# Side-chain chemistry of a minibinder against a Mumia Mce-associated membrane protein

The site on this Mce-associated membrane protein from Mumia mixes hydrocarbon with charge. Leucines, valines and aromatic rings lie among numerous arginines and several acidic residues, so a binder must cover nonpolar surface while accommodating polar neighbors. Every structure and binding effect described here comes from computation, and none from experiment.

Target sequence: MTLIAWLLAVLGILQTADAAPWPERLAELDAARGRAFVQADASLLDRVYVAGSTERRADARLLRRYRDRDLELDQVRLEVRSVVVERRGDRTTVLRVVDRLAPVRVRSPGGRWTTLPADAPTERRVALRRTARGWRIAAIERLAG

Starting binder, 63 residues: MKSPKEVLLEIMMEYNPEASEEFKDFENFSLDEIFDKLEKYAVSGYSRQMIRAFVVGYSEENE

The predicted pose of the binder on its target:
């Protein structure tokens, strides 16, 4: 194995690692977001969002409301219909995503579970940024239907 | 103690601070009517449904 062949093999491995499938990467971020609400743990939002994002702050406020009322959720899971890469750079990626949240169940302490009806899928633009800790959501924009 | 409608409007303003003038007119709508409008103001279906679930849970806690 010549040095050039070894270098090309290493470069190929690095290129493959950088070409991670976006639906799976998004699903990991979405799962961490759901766990933050189920576990009432705002620190998990740091695995979802870039620091200082508007979306992180809004989710943190909502999660604090859940926690302050001791409201329970039994699952929070996104059902993704499509993921299309709209733009990709080395440190930024923009996705167009169609998804919906699976039916959510919520209860107060000692109460019965209430199941929300399923919602229609919606389309959004998700901007991601590569950080030292991995890819994170930087912004979410709902697209008009 | 805040009503479920007041709580919903607070959350909507947190997600959409630039739309606060539009939300002044929402006090005249019923809670169900405001839920129908939430689709326009939530940034994703995830956010919309999580906001909705909170207000539902809050409403039932106070019944």
């Amino acid at each position: 194995m010549t040095l050039i062949a070894w270098l090309l093999a290493v470069l190929g491995i690095l290129q493959t690692a950088d070409a991670a499938p976006w639906p799976e990467r998004l699903a990991e971020l979405d799962a961490a977001r759901g766990r933050a609400f189920v576990q009432a743990d705002a620190s998990l939002l740091d695995r979802v969002y870039v620091a200082g994002s508007t979306e992180r702050r809004a989710d943190a406020r909502l999660l604090r409301r859940y926690r302050d009322r001791d409201l329970e959720l039994d699952q929070v899971r996104l059902e993704v219909r499509s993921v299309v890469v709209e733009r990709r750079g080395d440190r930024t990626t923009v996705l167009r995503v169609v998804d919906r949240l699976a039916p959510v169940r919520v209860r107060s302490p000692g109460g019965r579970w209430t199941t929300l009806p399923a919602d229609a899928p919606t389309e959004r633009r998700v901007a991601l940024r590569r950080t030292a800790r991995g890819w994170r959501i930087a912004a979410i924009e709902r697209l008009a239907g | 103690m805040k009503s479920p409608k007041e709580v919903l409007l607070e959350i909507m303003m947190e997600y959409n601070p630039e739309a606060s003038e539009e939300f002044k007119d929402f006090e005249n709508f019923s809670l169900d009517e405001i839920f129908d409008k939430l689709e326009k103001y939530a940034v994703s279906g995830y956010s919309r449904q999580m906001i909705r679930a909170f207000v539902v849970g809050y409403s039932e806690e106070n019944e």

The starting binder, which is the first running best, engages the target mainly through helix 4, supported by helix 1, helix 3 and a loop. Residues are the binder's unless assigned to the target.

## Helix 4 and its flanking contacts

The first design combines G45E, A53S and F54L. The Gly45 backbone hydrogen-bonds to target Thr122, Ala53 touches target Leu116, and Phe54 lies against target Leu62, Arg65, Tyr66, Arg69 and Leu71. The combination is predicted to destabilize the complex severely. No reliable binding arrangement emerges, so crowding at position 45 and loss of the ring remain only possible causes.

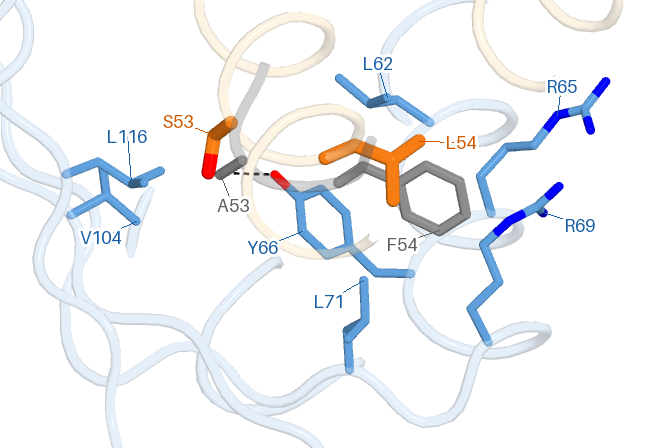
F54L and A53S near target Tyr66, Arg69 and Leu116, with old side chains gray, new ones orange and target residues blue. Dashes in these pictures mark polar contacts in a single prediction; a bond that most other predictions lack is treated as absent in the text.

Y46K, A53G and E60Y come next. Tyr46 contacts target Val76, Leu78 and Leu101 and hydrogen-bonds to the backbone of target Arg33 and Gly34; Ala53 meets target Leu116, and Glu60 bonds to target Thr114. The computed effect is neutral. Lys46 forms salt bridges with target Asp30 and Asp99, perhaps offsetting lost packing, while Gly53 and Tyr60 only graze the surface.

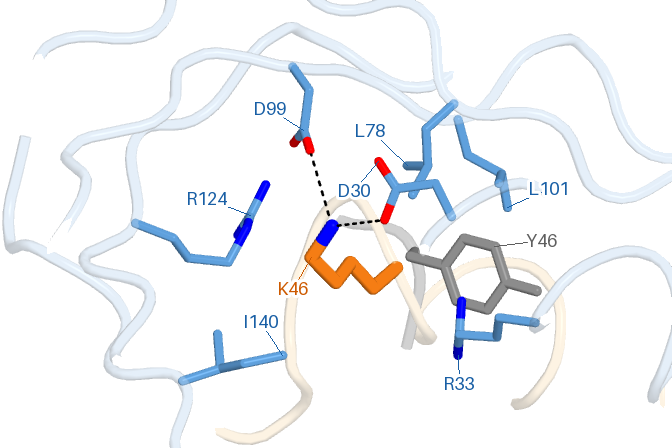
Y46K with target Asp30, Arg33, Leu78 and Asp99.

E14R, R48K and I51V alter Glu14, paired with target Arg65; Arg48, paired with target Asp119; and Ile51, at the edge of target Leu62. This design is computed to be strongly unfavorable. Lys48 keeps the salt bridge and Val51 meets the leucine, but Arg14 puts positive charge beside target Arg61 and Arg65, making repulsion the likeliest cause.

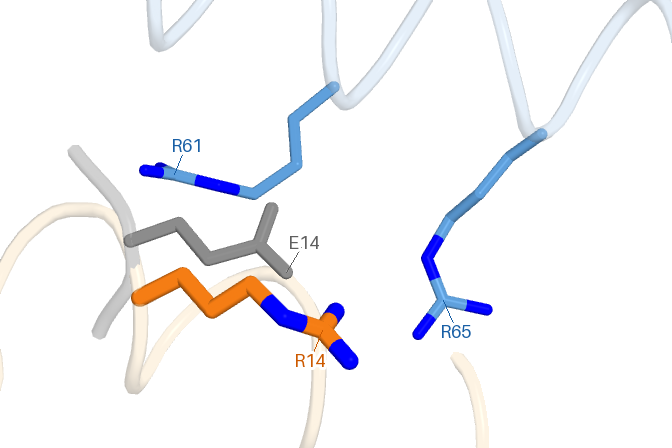
E14R beside target Arg61 and Arg65.

In A42Q, R52Y and A53L, Ala42 skims target Arg142, while Arg52 and Ala53 both rest on target Leu116. A large destabilization is predicted. The binder cannot be placed with certainty; added bulk near that leucine may be responsible.

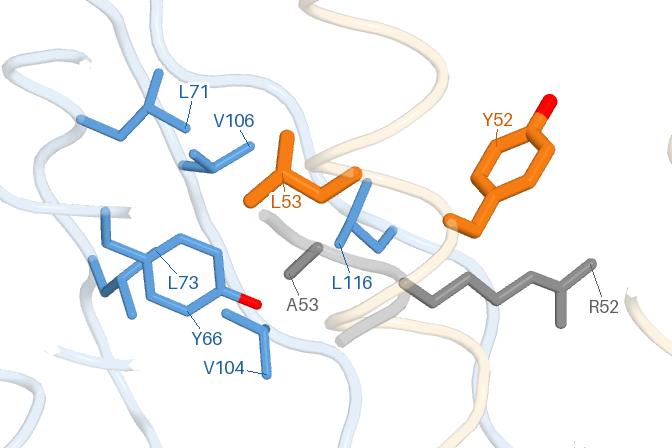
A53L and R52Y near target Tyr66, Val106 and Leu116.

## The loop and the middle of helix 4

V43K replaces a loop valine that touches target Ile140 and shares a backbone hydrogen bond with target Arg142. Predicted stability is essentially unchanged. Lysine preserves both interactions and adds a salt bridge to target Glu55, whose benefit may be canceled by the cost of stripping water from the charges.

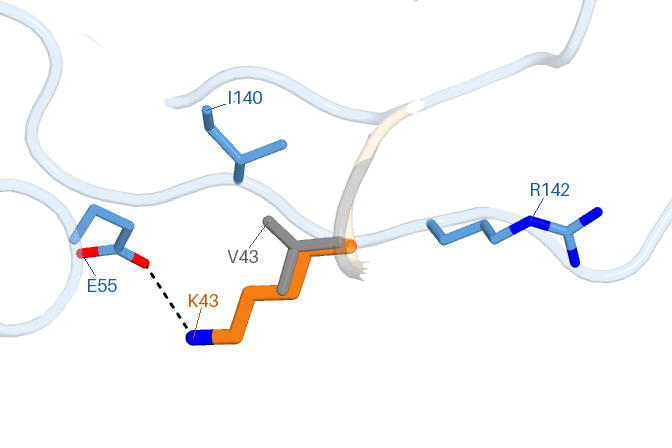
V43K with target Glu55, Ile140 and Arg142.

I51W, R52K and A53G change the residue bordering target Leu62 and the pair against target Leu116. Together they are computed to be highly unfavorable, and the binder's placement becomes uncertain. Gly53 was tolerated in an earlier combination, which casts more suspicion on the bulky tryptophan or the lost arginine.

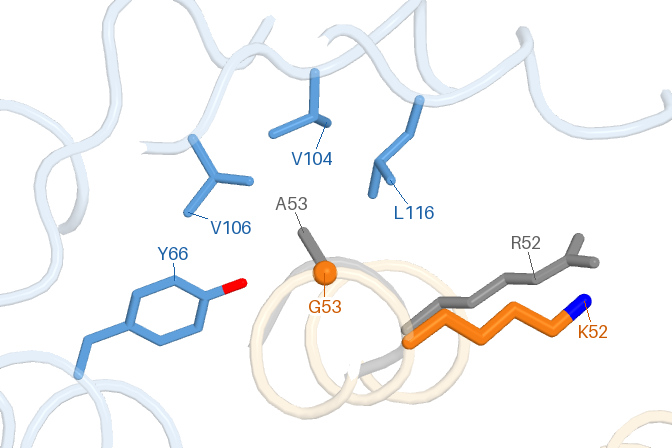
A53G and R52K near target Val106 and Leu116.

The following design carries N28K, S44D and F54Y. Asn28 has no persistent partner, Ser44 touches target Arg124, and Phe54 spans the target patch around Tyr66. These edits are predicted to stabilize the complex, and the design becomes the running best. Asp44 forms salt bridges with target Arg33 and Arg124, Tyr54 keeps the ring's contacts except target Leu62, and Lys28 stays off the interface. Charge complementarity is a plausible explanation, although no edit is tested alone.

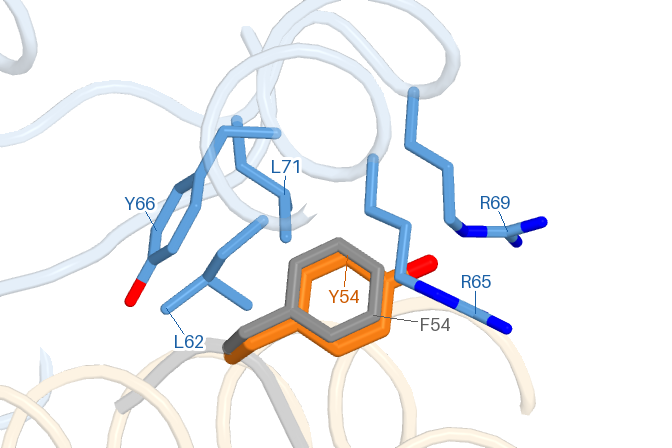
F54Y among target Leu62, Arg65, Tyr66, Arg69 and Leu71.

On this background, Y15W, E39Q and Y54T affect Tyr15 against target Ala58, Glu39 paired with target Arg142, and the newly installed tyrosine. The computed result is very unfavorable. Trp15 additionally reaches target Leu62, but Gln39 gives up the salt bridge and Thr54 loses target Arg65 and Leu71. Both the charge and the ring's breadth may matter.

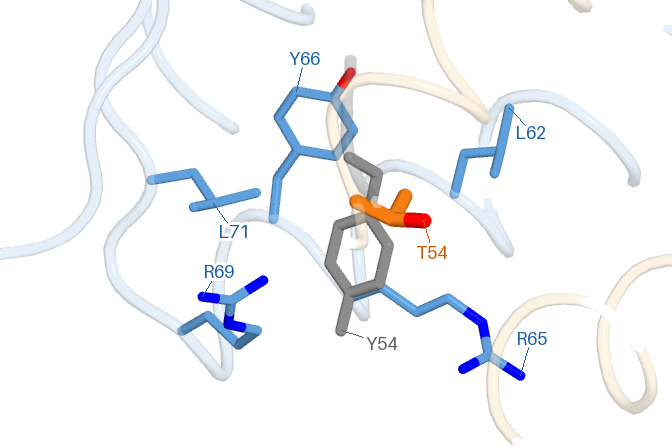
Y54T with target Arg65, Tyr66, Arg69 and Leu71.

V43K returns, now beside Asp44, where the valine touches target Ile140. No appreciable change is predicted. Lys43 makes a backbone hydrogen bond with target Arg142 but no salt bridge, suggesting that this position asks little of its side chain.

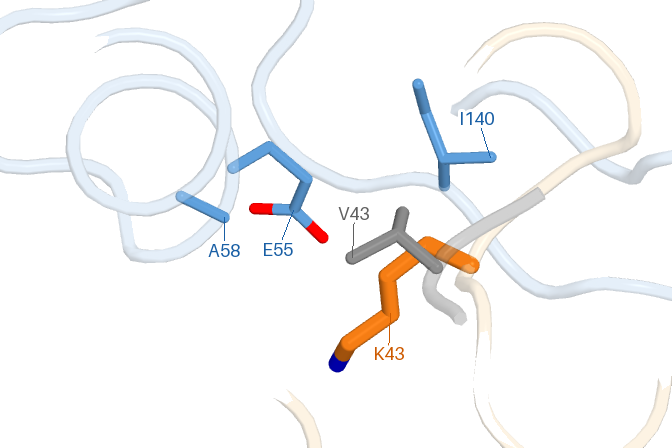
V43K near target Glu55, Ala58 and Ile140.

## The aromatic contacts and the far end of helix 4

Y15F, Y46W and Y58Q replace tyrosines lying, respectively, against target Ala58, in the target pocket lined by Phe37 and Leu78, and along target Arg69. The design is predicted to destabilize the complex. Phe15 retains its contact and Gln58 hydrogen-bonds to the arginine. Trp46 occupies the pocket without tyrosine's backbone hydrogen bonds, and Ser47 loses its bond to target Arg33. Later evidence at position 46 suggests that these losses alone are an insufficient explanation.

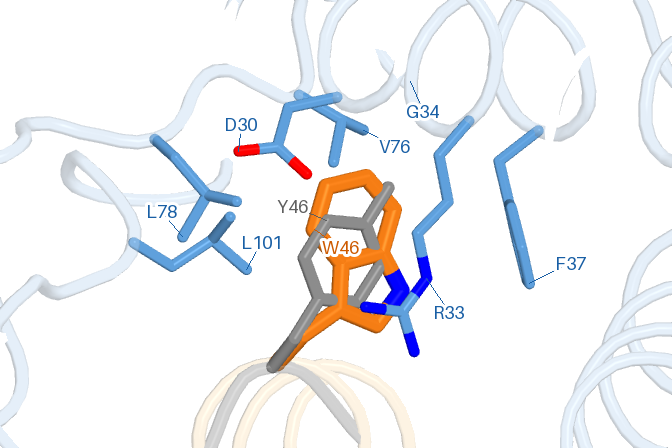
Y46W among target Arg33, Gly34, Phe37, Leu78 and Leu101.

With E39M, A53H and Y58D, the residues at stake touch target Arg142, Leu116 and Arg69, respectively. Computation finds the set strongly unfavorable. Met39 forfeits a salt bridge, Asp58 gains one, and His53 hydrogen-bonds to target Tyr66. Meanwhile Met50 loses target Leu101 and Arg52 loses target Leu116, so the larger histidine may be displacing the helix.

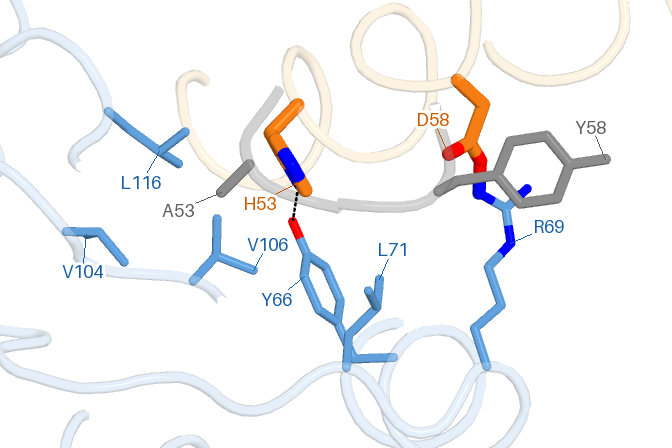
A53H and Y58D with target Tyr66, Arg69, Val106 and Leu116.

V56N alone changes a valine resting on target Thr114 and Leu116. It is computed to be unfavorable. Asn56 scarcely reaches the threonine, and Ala53 also parts from the leucine. A polar amide probably suits this partly nonpolar surface poorly.

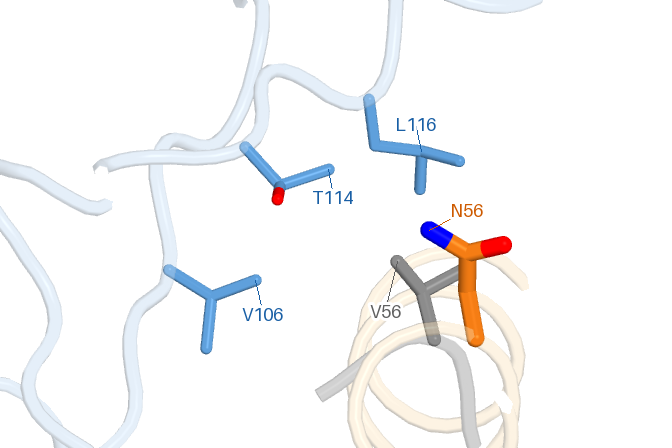
V56N near target Val106, Thr114 and Leu116.

G57A adds a methyl group where glycine only brushes target Leu71 and Val106. The edit is predicted to stabilize the complex and is kept in the running best. Ala57 fits against both residues, although Val56 loosens its own contacts. Filling a small hydrophobic gap, together with alanine's greater helix propensity, probably accounts for the gain.

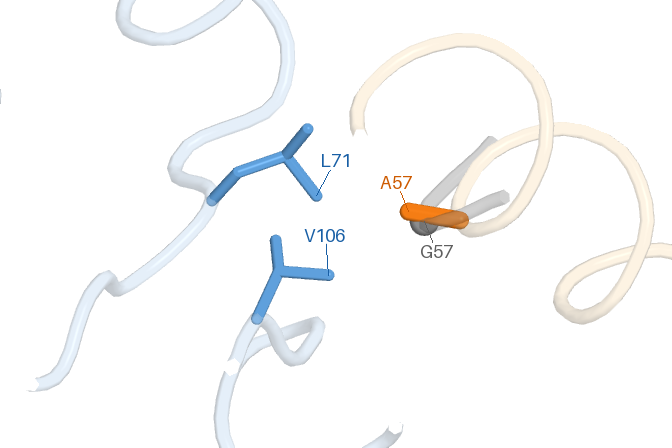
G57A with target Leu71 and Val106.

## Helix 1 and positions along helix 4

Y15Q removes the ring that touches target Ala58. Its computed effect is negligible. Gln15 maintains the contact and hydrogen-bonds to that alanine's backbone, so aromaticity appears dispensable here.

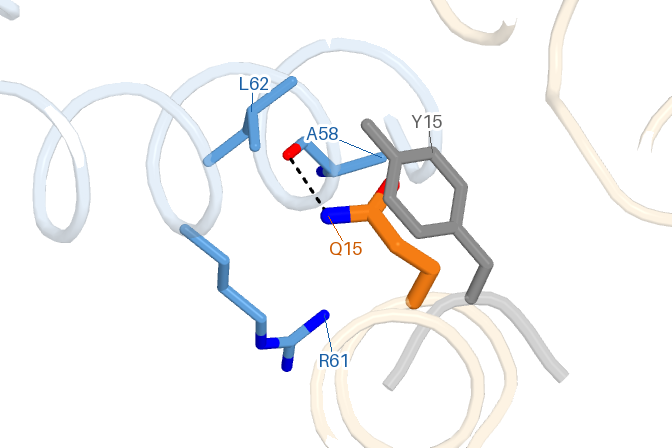
Y15Q near target Ala58, Arg61 and Leu62.

E22K, Y46L and V56I involve Glu22, which has no lasting target contact, Tyr46 in its pocket, and Val56, now only loosely near target Thr114 and Leu116. The complex is predicted to be about as stable as the running best. Lys22 remains unengaged and Ile56 reaches target Leu116. Leu46 keeps the pocket contacts, but its hydrogen bonds and that of Ser47 disappear, as with Trp46. Those bonds may be dispensable, or Ile56 may compensate.

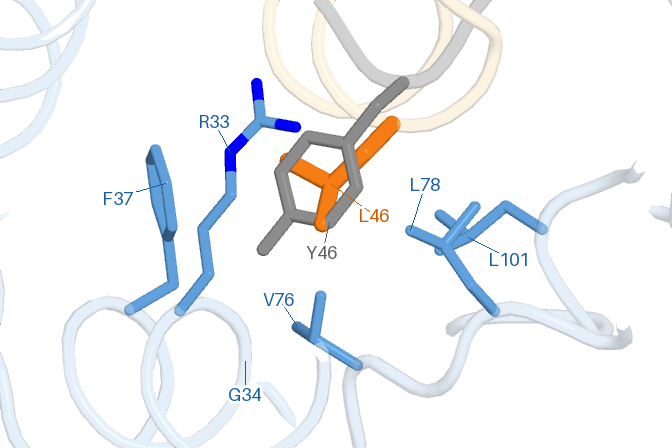
Y46L among target Phe37, Val76, Leu78 and Leu101.

V55I enlarges a residue with no regular target partner. It is computed to be neither favorable nor unfavorable. Ile55 likewise makes no lasting contact, which probably explains the indifference.

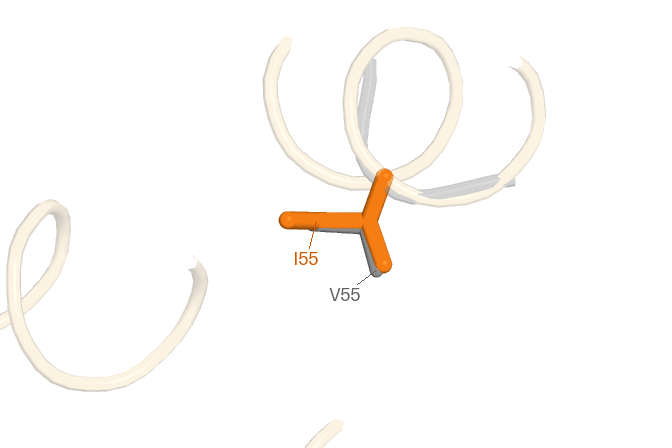
V55I, with no target residue close enough to draw.

## The interface as a whole

The best design overall carries N28K, S44D, F54Y and G57A. Its interface is modelled with confidence, and it is predicted to bind more favorably than the start.

Final binder: MKSPKEVLLEIMMEYNPEASEEFKDFEKFSLDEIFDKLEKYAVDGYSRQMIRAYVVAYSEENE

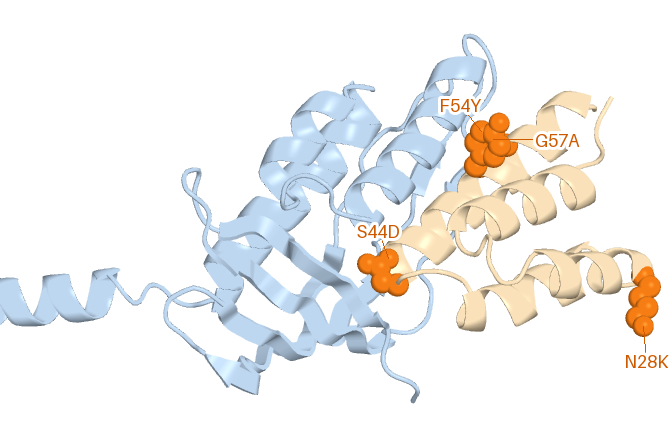
The final complex, with the target pale blue, the binder pale orange and side chains differing from the start as orange spheres.

The predictions favor a nonpolar core on helix 4: a broad aromatic ring at position 54, alanine at 57 against target Leu71 and Val106, a small residue at 53 and a hydrophobic one at 56. Tyr46 and the unvaried Met50 cover the target surface around Phe37, Val76 and Leu101, although leucine or lysine at 46 is tolerated in combination with other edits.

Around this core, they favor acids facing the target's arginines: Glu14 at Arg65, Asp44 at Arg33 and Arg124, and possibly Glu39 near Arg142. Positions 15, 43 and 55 allow some latitude. The changes to avoid are asparagine at 56 and, on the weaker evidence of combined edits, positive charge at 14, bulk at 53 and loss of the ring at 54.